Designing a nanobody against a GIY-YIG domain protein

The target is a GIY-YIG catalytic domain-containing protein from Micrococcaceae: MSVATDVQHTRCVSGPMGHKFRTTAPDSPGYQKETSMAGKNVPGNKWEDALSRVEPRELPVPSREVPVAPGVYIWFREGQPIYVGKALGADGLRGRLKAHFAQGTDFSRSTFRASIAAAQLGLPRSVVRQRPSVITPDQTAVANQWLAQCEVGWIVCASAGESQRLEDALRGEWLPPLNLV

The starting nanobody, numbered sequentially rather than by an antibody scheme: EVQLLESGGGLVQAGDSLRLSCAASGRTYFIQHMGWFRQAPGKEREFVAAIHVILGTTYYADSVKGRFTISRDNAKNTVYLQMNSLKPEDTAIYYCAADYSNNSDGVTEPDTYNYWGQGTQVTVSS

The predicted pose of the binder on its target:
Amino acid sequence: MSVATDVQHTRCVSGPMGHKFRTTAPDSPGYQKETSMAGKNVPGNKWEDALSRVEPRELPVPSREVPVAPGVYIWFREGQPIYVGKALGADGLRGRLKAHFAQGTDFSRSTFRASIAAAQLGLPRSVVRQRPSVITPDQTAVANQWLAQCEVGWIVCASAGESQRLEDALRGEWLPPLNLV
Amino acid sequence: EVQLLESGGGLVQAGDSLRLSCAASGRTYFIQHMGWFRQAPGKEREFVAAIHVILGTTYYADSVKGRFTISRDNAKNTVYLQMNSLKPEDTAIYYCAADYSNNSDGVTEPDTYNYWGQGTQVTVSS
């Protein structure tokens, strides 16, 4: 059922516990609201379908086993989806995932690697992505070790357009933790 | 969907410690944050602590920093709240909550949480 959303930002608290809103944005009338975090972002049929079509693989994944085709890829940690992306270019999924398999100090070519490093190091992603890199080899190792415990799977799509639409649909339904808005 | 079951509440004396547990079951693979809120009689529900279950980032209300520790058991879909140096003002019903949102700016807001437990009573006598 389509949401009759014109009630945007209504704060009607109806929980049986009276779990009430904290008035969020301290009354800054901009109402920018944290209220906008009420919402959607609940995984549903699109994510369930995508997860039924993906086969997560532990690292390392040999490059030749990754298709040269457009598609959508999903990274996992302990079985939970943590990042979704798309591959639209000529090298397809193989080319895109190669950037995410990199282990050097340059995080500017992989948003996934950069998000991991930012989270693990407590740094803004903009700092992590600087060129030349300000991230030390020891810091890089922290991020690489965390990533090495992840899994990755993909869905081959018939075209770049289909890949774009699928990723948009997934991100619109629910955004994984390492996909920053 | 997701069910949350709290345990570990009880009656203790000021200065004591207590550990709460919250086990999640059901469609847990999308949970991003789990956290604890509490509500004393006549007061609004207030944030206590939260953890991002994948990234491990922890969040604490100022009133409990240094005394309470939140942690997660990776294998059991369970979060714990270790409460040390308890005070009478910690008396409340403690609720576990879980969300699917990746909005870390809202982790202290009850409205961001999709699922709630039934609560467990903690009473700290003087």

All structures and binding effects described here are computed predictions, not measurements.

What do Y100A/G106P, both in CDR3, do to the starting design? Its rank hardly changes, so it remains the template for further mutations. Tyr100 packs against the target's Val42 and Pro43; alanine loses that packing but keeps the backbone hydrogen bond to the target's Trp174. Position 106 makes no lasting contact either way, and the binder adopts a different pose.

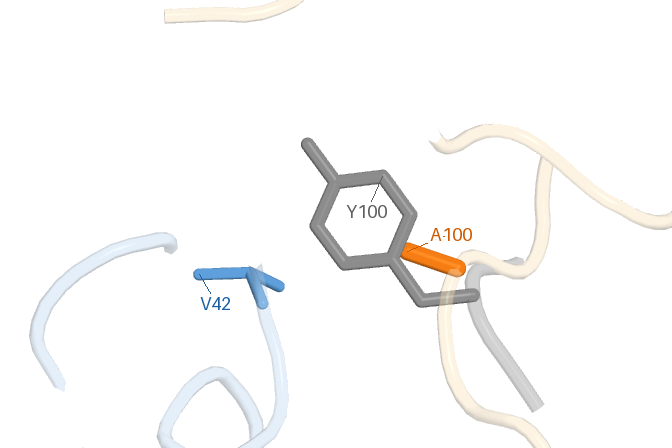
Y100A near target Val42, with the old binder laid onto the new pose; in close-ups, old side chains are gray, new ones orange and target residues blue. Here and below, any dashes link polar atoms that lie close in one sampled model; some don't hold up in repeat predictions, and the text doesn't count them.

How does F30N/Y100H fare? It ranks far worse. Phe30 in CDR1 nestles among the target's Pro43, Trp47, Leu51, Pro81 and Trp174, and the variant cannot be placed reliably. Small, polar asparagine probably suits this hydrophobic patch poorly, though His100 may share the blame.

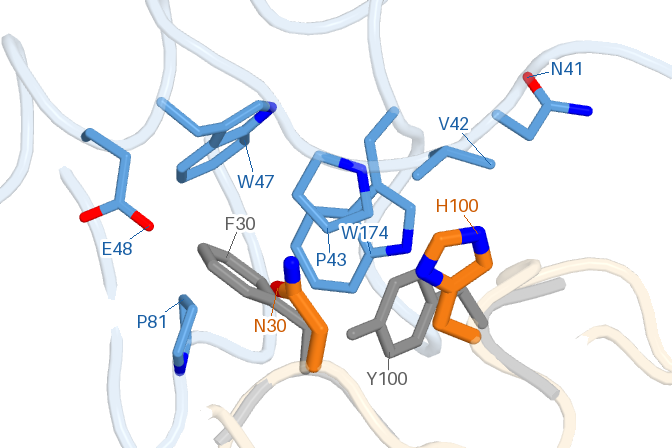
F30N/Y100H laid onto the earlier pose, with target Pro43, Trp47, Pro81 and Trp174.

What about Y29I in CDR1? This variant is predicted to bind more tightly and becomes the template. Tyr29 hydrogen-bonds to the target's Glu48 and rests on Leu51, whereas isoleucine lies against the target's Gln80 and Pro81 in a shifted pose. A compact hydrophobic side chain seems to fit this strand well enough to outweigh the lost hydrogen bond.

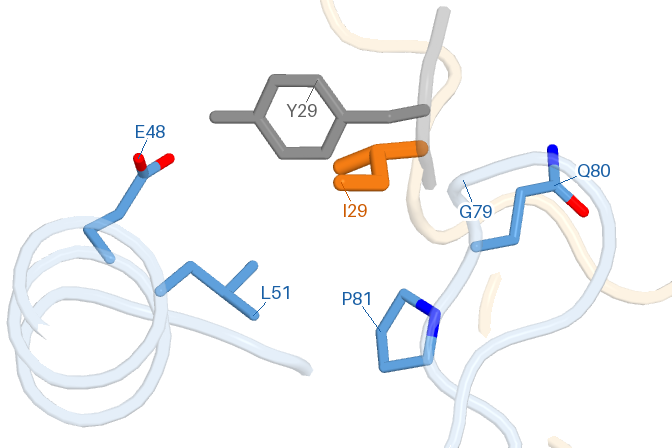
Y29I with target Glu48, Leu51, Gln80 and Pro81.

What follows from F30L/N102D? The design ranks far lower, with no dependable pose. Leucine is hydrophobic but lacks the broad ring of Phe30. In CDR3, Asn102 hydrogen-bonds to the backbone of the target's Leu175 and touches Pro177 and Leu180; aspartate cannot donate such a bond. Either mutation could be responsible.

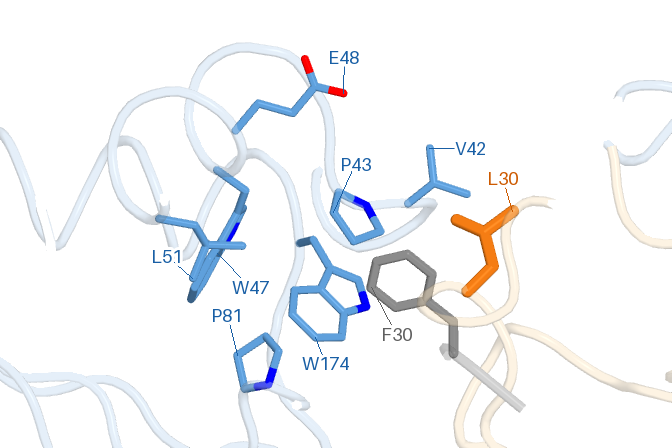
F30L with target Pro43, Trp47, Leu51, Pro81 and Trp174.

How does Q32E/I54V compare with the template? It ranks worse. Glu32 in CDR1 packs on the target's Trp174 and Pro177 as glutamine does, but brings a charge to that largely nonpolar surface. In CDR2, valine trades Ile54's contacts with the target's Arg77 and Gln80 for Ile82, keeping Trp146. The binder's Ile29 and Ile31 gain backbone hydrogen bonds to the target's Gln80, while framework Asn74 loses its bond to the target's Glu78.

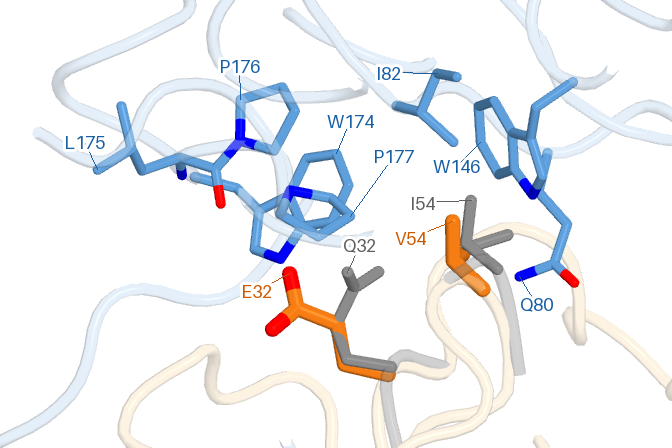
Q32E/I54V with target Ile82, Trp146, Trp174 and Pro177.

Does P110F/D111Q in CDR3 make a difference? The rank stays about level. Both original residues touch the target's Phe21; afterwards Phe110 has no stable partner and Gln111 only grazes the target's Thr35. The Phe21 contact appears dispensable.

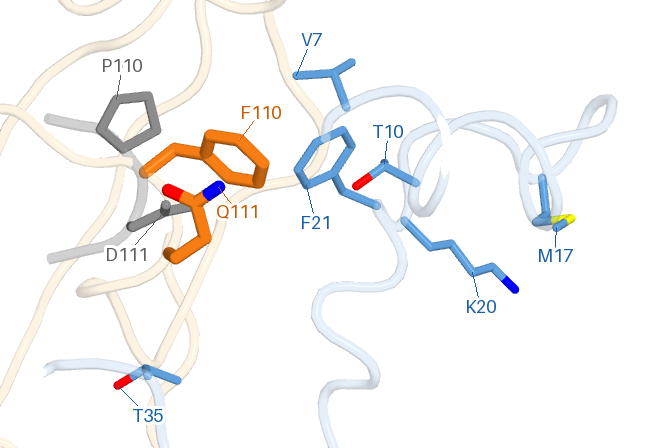
P110F/D111Q with target Phe21 and Thr35.

What happens with F30K/L55A? Predicted binding is far weaker, and no convincing pose emerges. Lysine would put a charge into the hydrophobic site that Phe30 fills, while alanine shortens the CDR2 side chain that rests on the target's Leu178. Both are plausible costs.

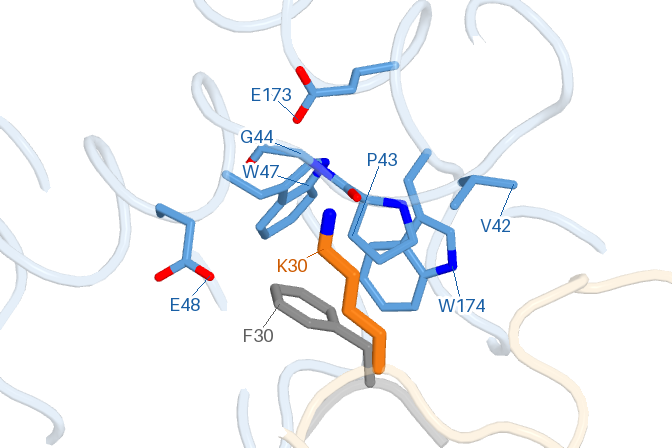
F30K laid onto the earlier pose, with target Pro43, Trp47, Glu48 and Trp174.

Where does F30L/P110D land? It ranks far worse, and its placement is uncertain. Pro110 and its contact with the target's Phe21 were given up earlier at little cost, so suspicion falls on losing the Phe30 ring, although Asp110 is not tested alone.

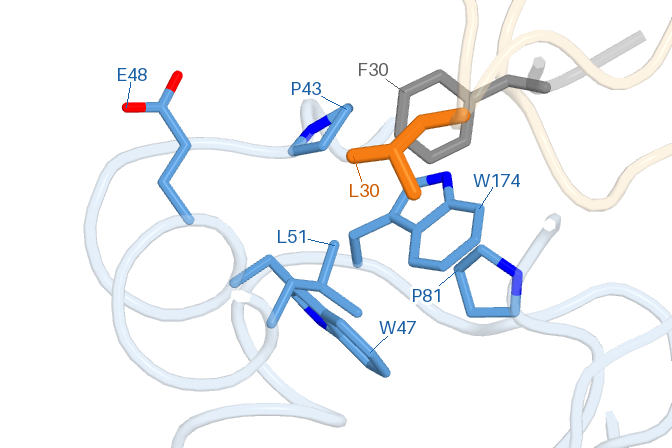
F30L with target Trp47, Leu51, Pro81 and Trp174.

And Q32N/I54V? This pair ranks higher and becomes the template. Asn32 leaves the target's Trp174 but stays on Pro177, and Val54 again meets the target's Ile82 and Trp146. The backbone bonds from the binder's Ile29 and Ile31 to Gln80 appear again, and its Leu55 reaches the target's Ala119, although Asn102 loses its Leu175 bond and Leu180 contact. Only position 32 separates this variant from Q32E/I54V, so the short, neutral amide is preferred to glutamate there. Valine's own contribution is unresolved.

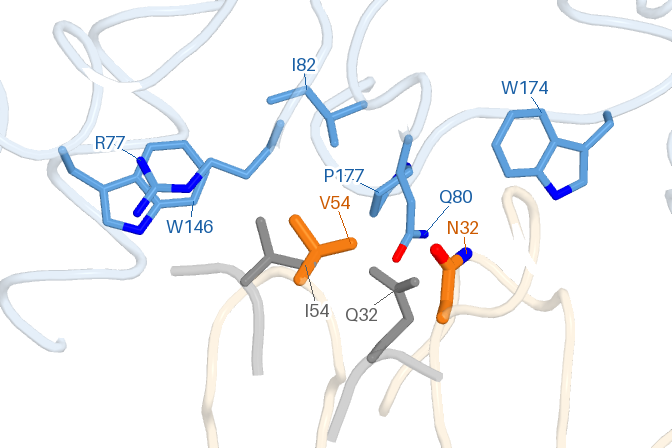
Q32N/I54V with target Ile82, Trp146, Trp174 and Pro177.

What is the effect of H52L/Y100D? The variant ranks far lower. In CDR2, Leu52 lacks histidine's contact with the target's Pro177, which Val54 picks up. Asp100 keeps the target's Pro43 and the Trp174 backbone bond but loses Val42. The binder's Asp99 gains a salt bridge to the target's Lys40, yet Ile29 loses its bond to Gln80, and Asn102 its bonds to the backbone of Pro176 and Asn179. Those lost hydrogen bonds may explain the drop.

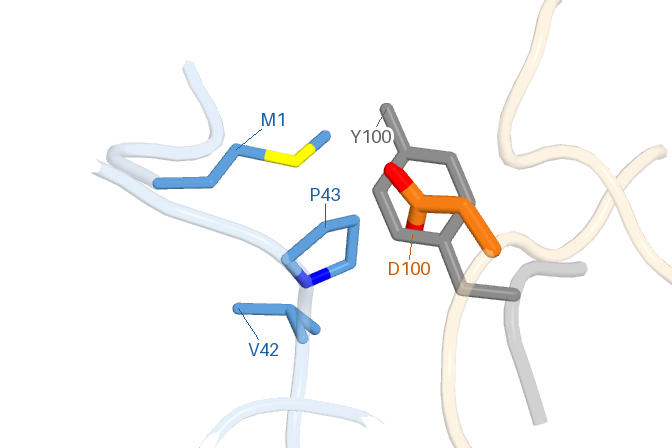
Y100D with target Val42 and Pro43, the old binder laid onto the new pose.

Does E109R/D111E move the ranking? Not appreciably. Neither CDR3 position holds a steady contact in the template, and afterwards Glu111 merely brushes the target's Lys40. Even a charge reversal seems to matter little here.

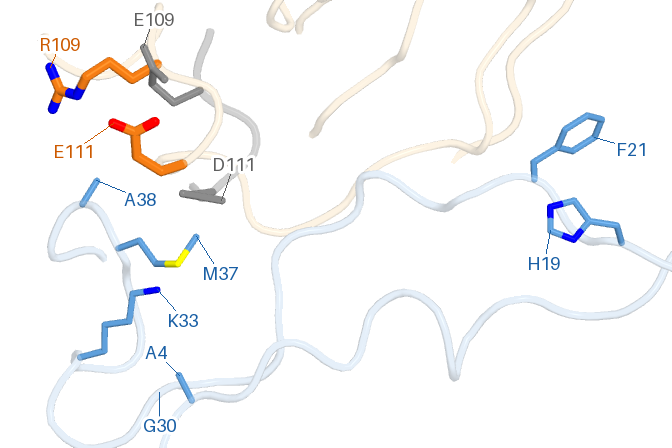
E109R/D111E with target His19, Phe21 and Lys33.

What comes of R27D/E109Y? It is predicted to bind more weakly. Arg27 in CDR1 forms a salt bridge with the target's Glu48, packs on Pro43 and hydrogen-bonds to its backbone. Aspartate does none of this and carries the same charge as Glu48. Since position 109 stays out of contact, R27D is the likelier cause.

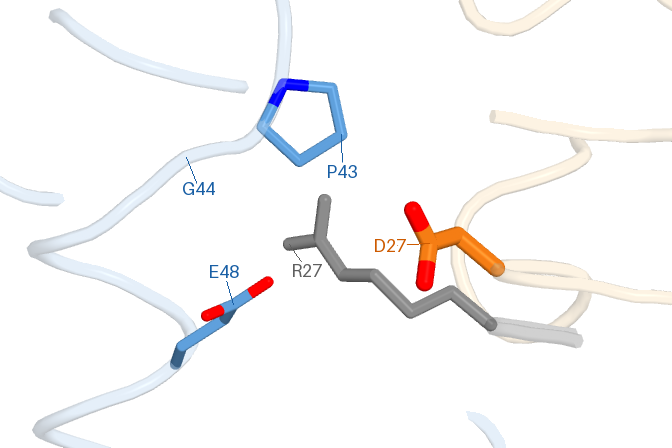
R27D with target Pro43, Gly44 and Glu48.

How does Y100D do alone? It ranks worse. The backbone bond to the target's Trp174 survives, but packing on Val42 and Pro43 goes, and the binder's Asn32 and Leu55 lose contacts as the pose shifts. Alanine was tolerated here, albeit alongside G106P in an earlier template, so the trouble may be a charge beside nonpolar residues more than the missing ring.

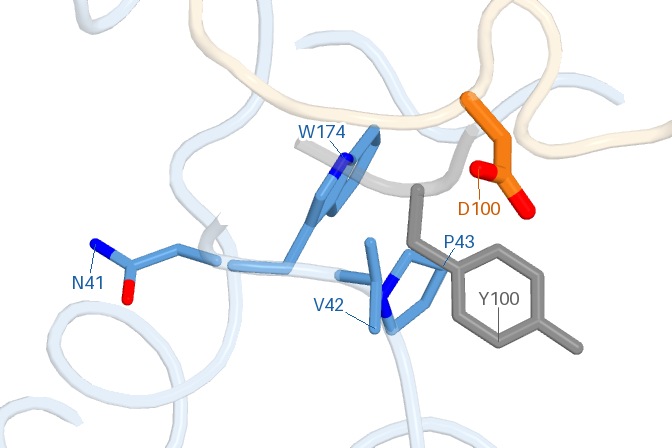
Y100D with target Val42, Pro43 and Trp174.

What does I31P/N114D bring? A far lower rank and a different pose. Ile31 in CDR1 makes a backbone hydrogen bond to the target's Gln80, which Pro31 lacks. Proline has no backbone NH and restricts the loop, so it may also disturb neighbouring Phe30. In CDR3, Asp114 touches the target's Lys40 where asparagine had no partner; the two effects cannot be separated.

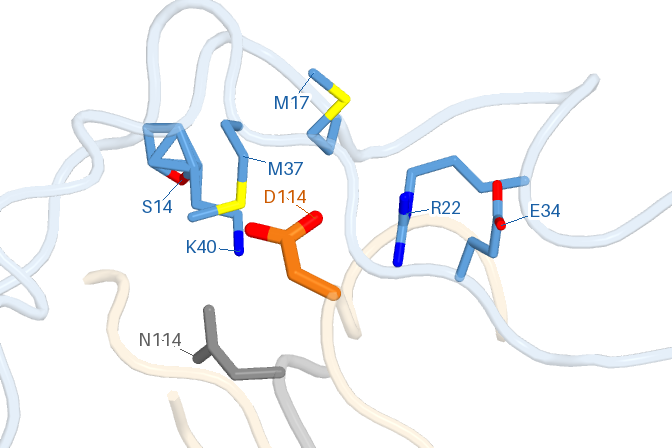
N114D with target Arg22, Met37 and Lys40.

Does E109R matter by itself? The rank is essentially unchanged. Neither glutamate nor arginine makes a persistent contact with the target.

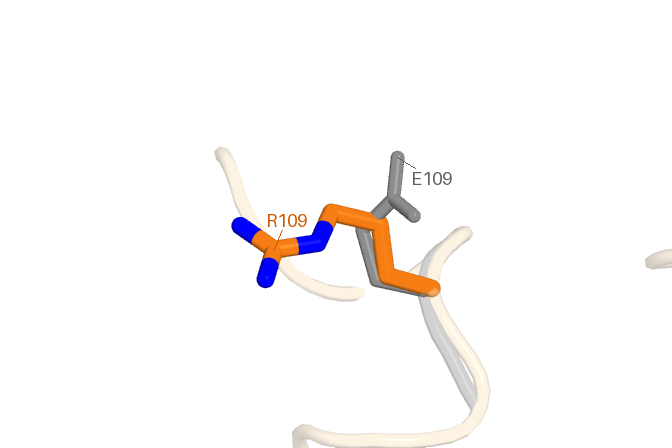
E109R, with the old binder laid onto the new pose and no target residue close enough to draw.

How does H52L/E109R turn out? It ranks better and becomes the template. Neither new side chain contacts the target steadily, but the binder's Val54 takes over from His52 on the target's Pro177, and Phe30 adds a backbone hydrogen bond to Trp174, while Tyr100 lets go of Val42. Because E109R alone is neutral, H52L probably drives the gain by letting the loops resettle. Context matters, however, since the same leucine paired with Asp100 ranks far lower.

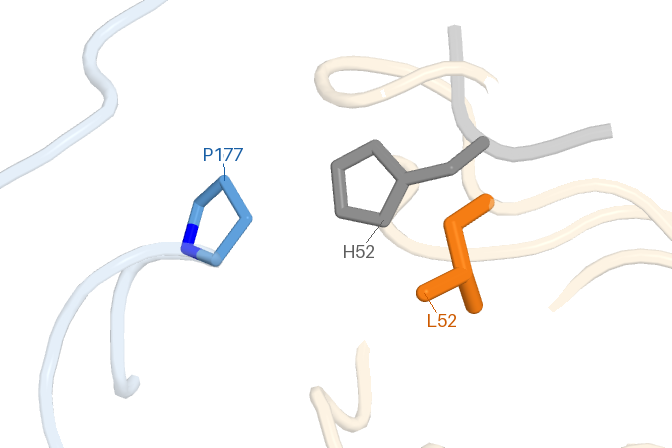
H52L beside target Pro177.

This last variant is the best overall. It carries Y29I/Q32N/H52L/I54V/E109R and ranks far higher than the start, with a confidently predicted interface.

Its sequence is: EVQLLESGGGLVQAGDSLRLSCAASGRTIFINHMGWFRQAPGKEREFVAAILVVLGTTYYADSVKGRFTISRDNAKNTVYLQMNSLKPEDTAIYYCAADYSNNSDGVTRPDTYNYWGQGTQVTVSS

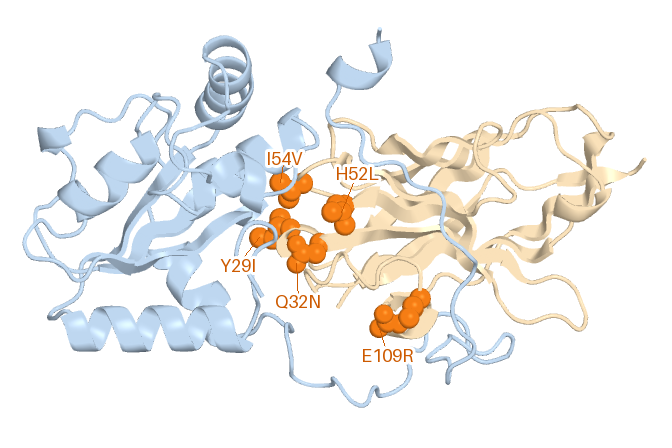
The final complex, with the target pale blue, the binder pale orange and side chains that differ from the start as orange spheres.

The predictions favor a binder centred on CDR1, with the aromatic ring of Phe30 among the target's Pro43, Trp47, Leu51, Pro81 and Trp174. Every variant replacing it ranks far worse, though each has a second mutation. Around it, they favor positive Arg27 opposite the target's Glu48, hydrophobic Ile29 on Pro81 and short, neutral Asn32 beside Pro177. In CDR2, nonpolar Val54 and Leu55 cover the target's surface around Trp146, with leucine at 52 apparently helping indirectly. In CDR3, uncharged Tyr100 rests on the target's Pro43, and Asn102 hydrogen-bonds to its backbone at Pro176 and Asn179. Binder positions 109 to 111 appear permissive. The predictions argue against acidic side chains at 27, 32 and 100 and, less certainly, proline at 31.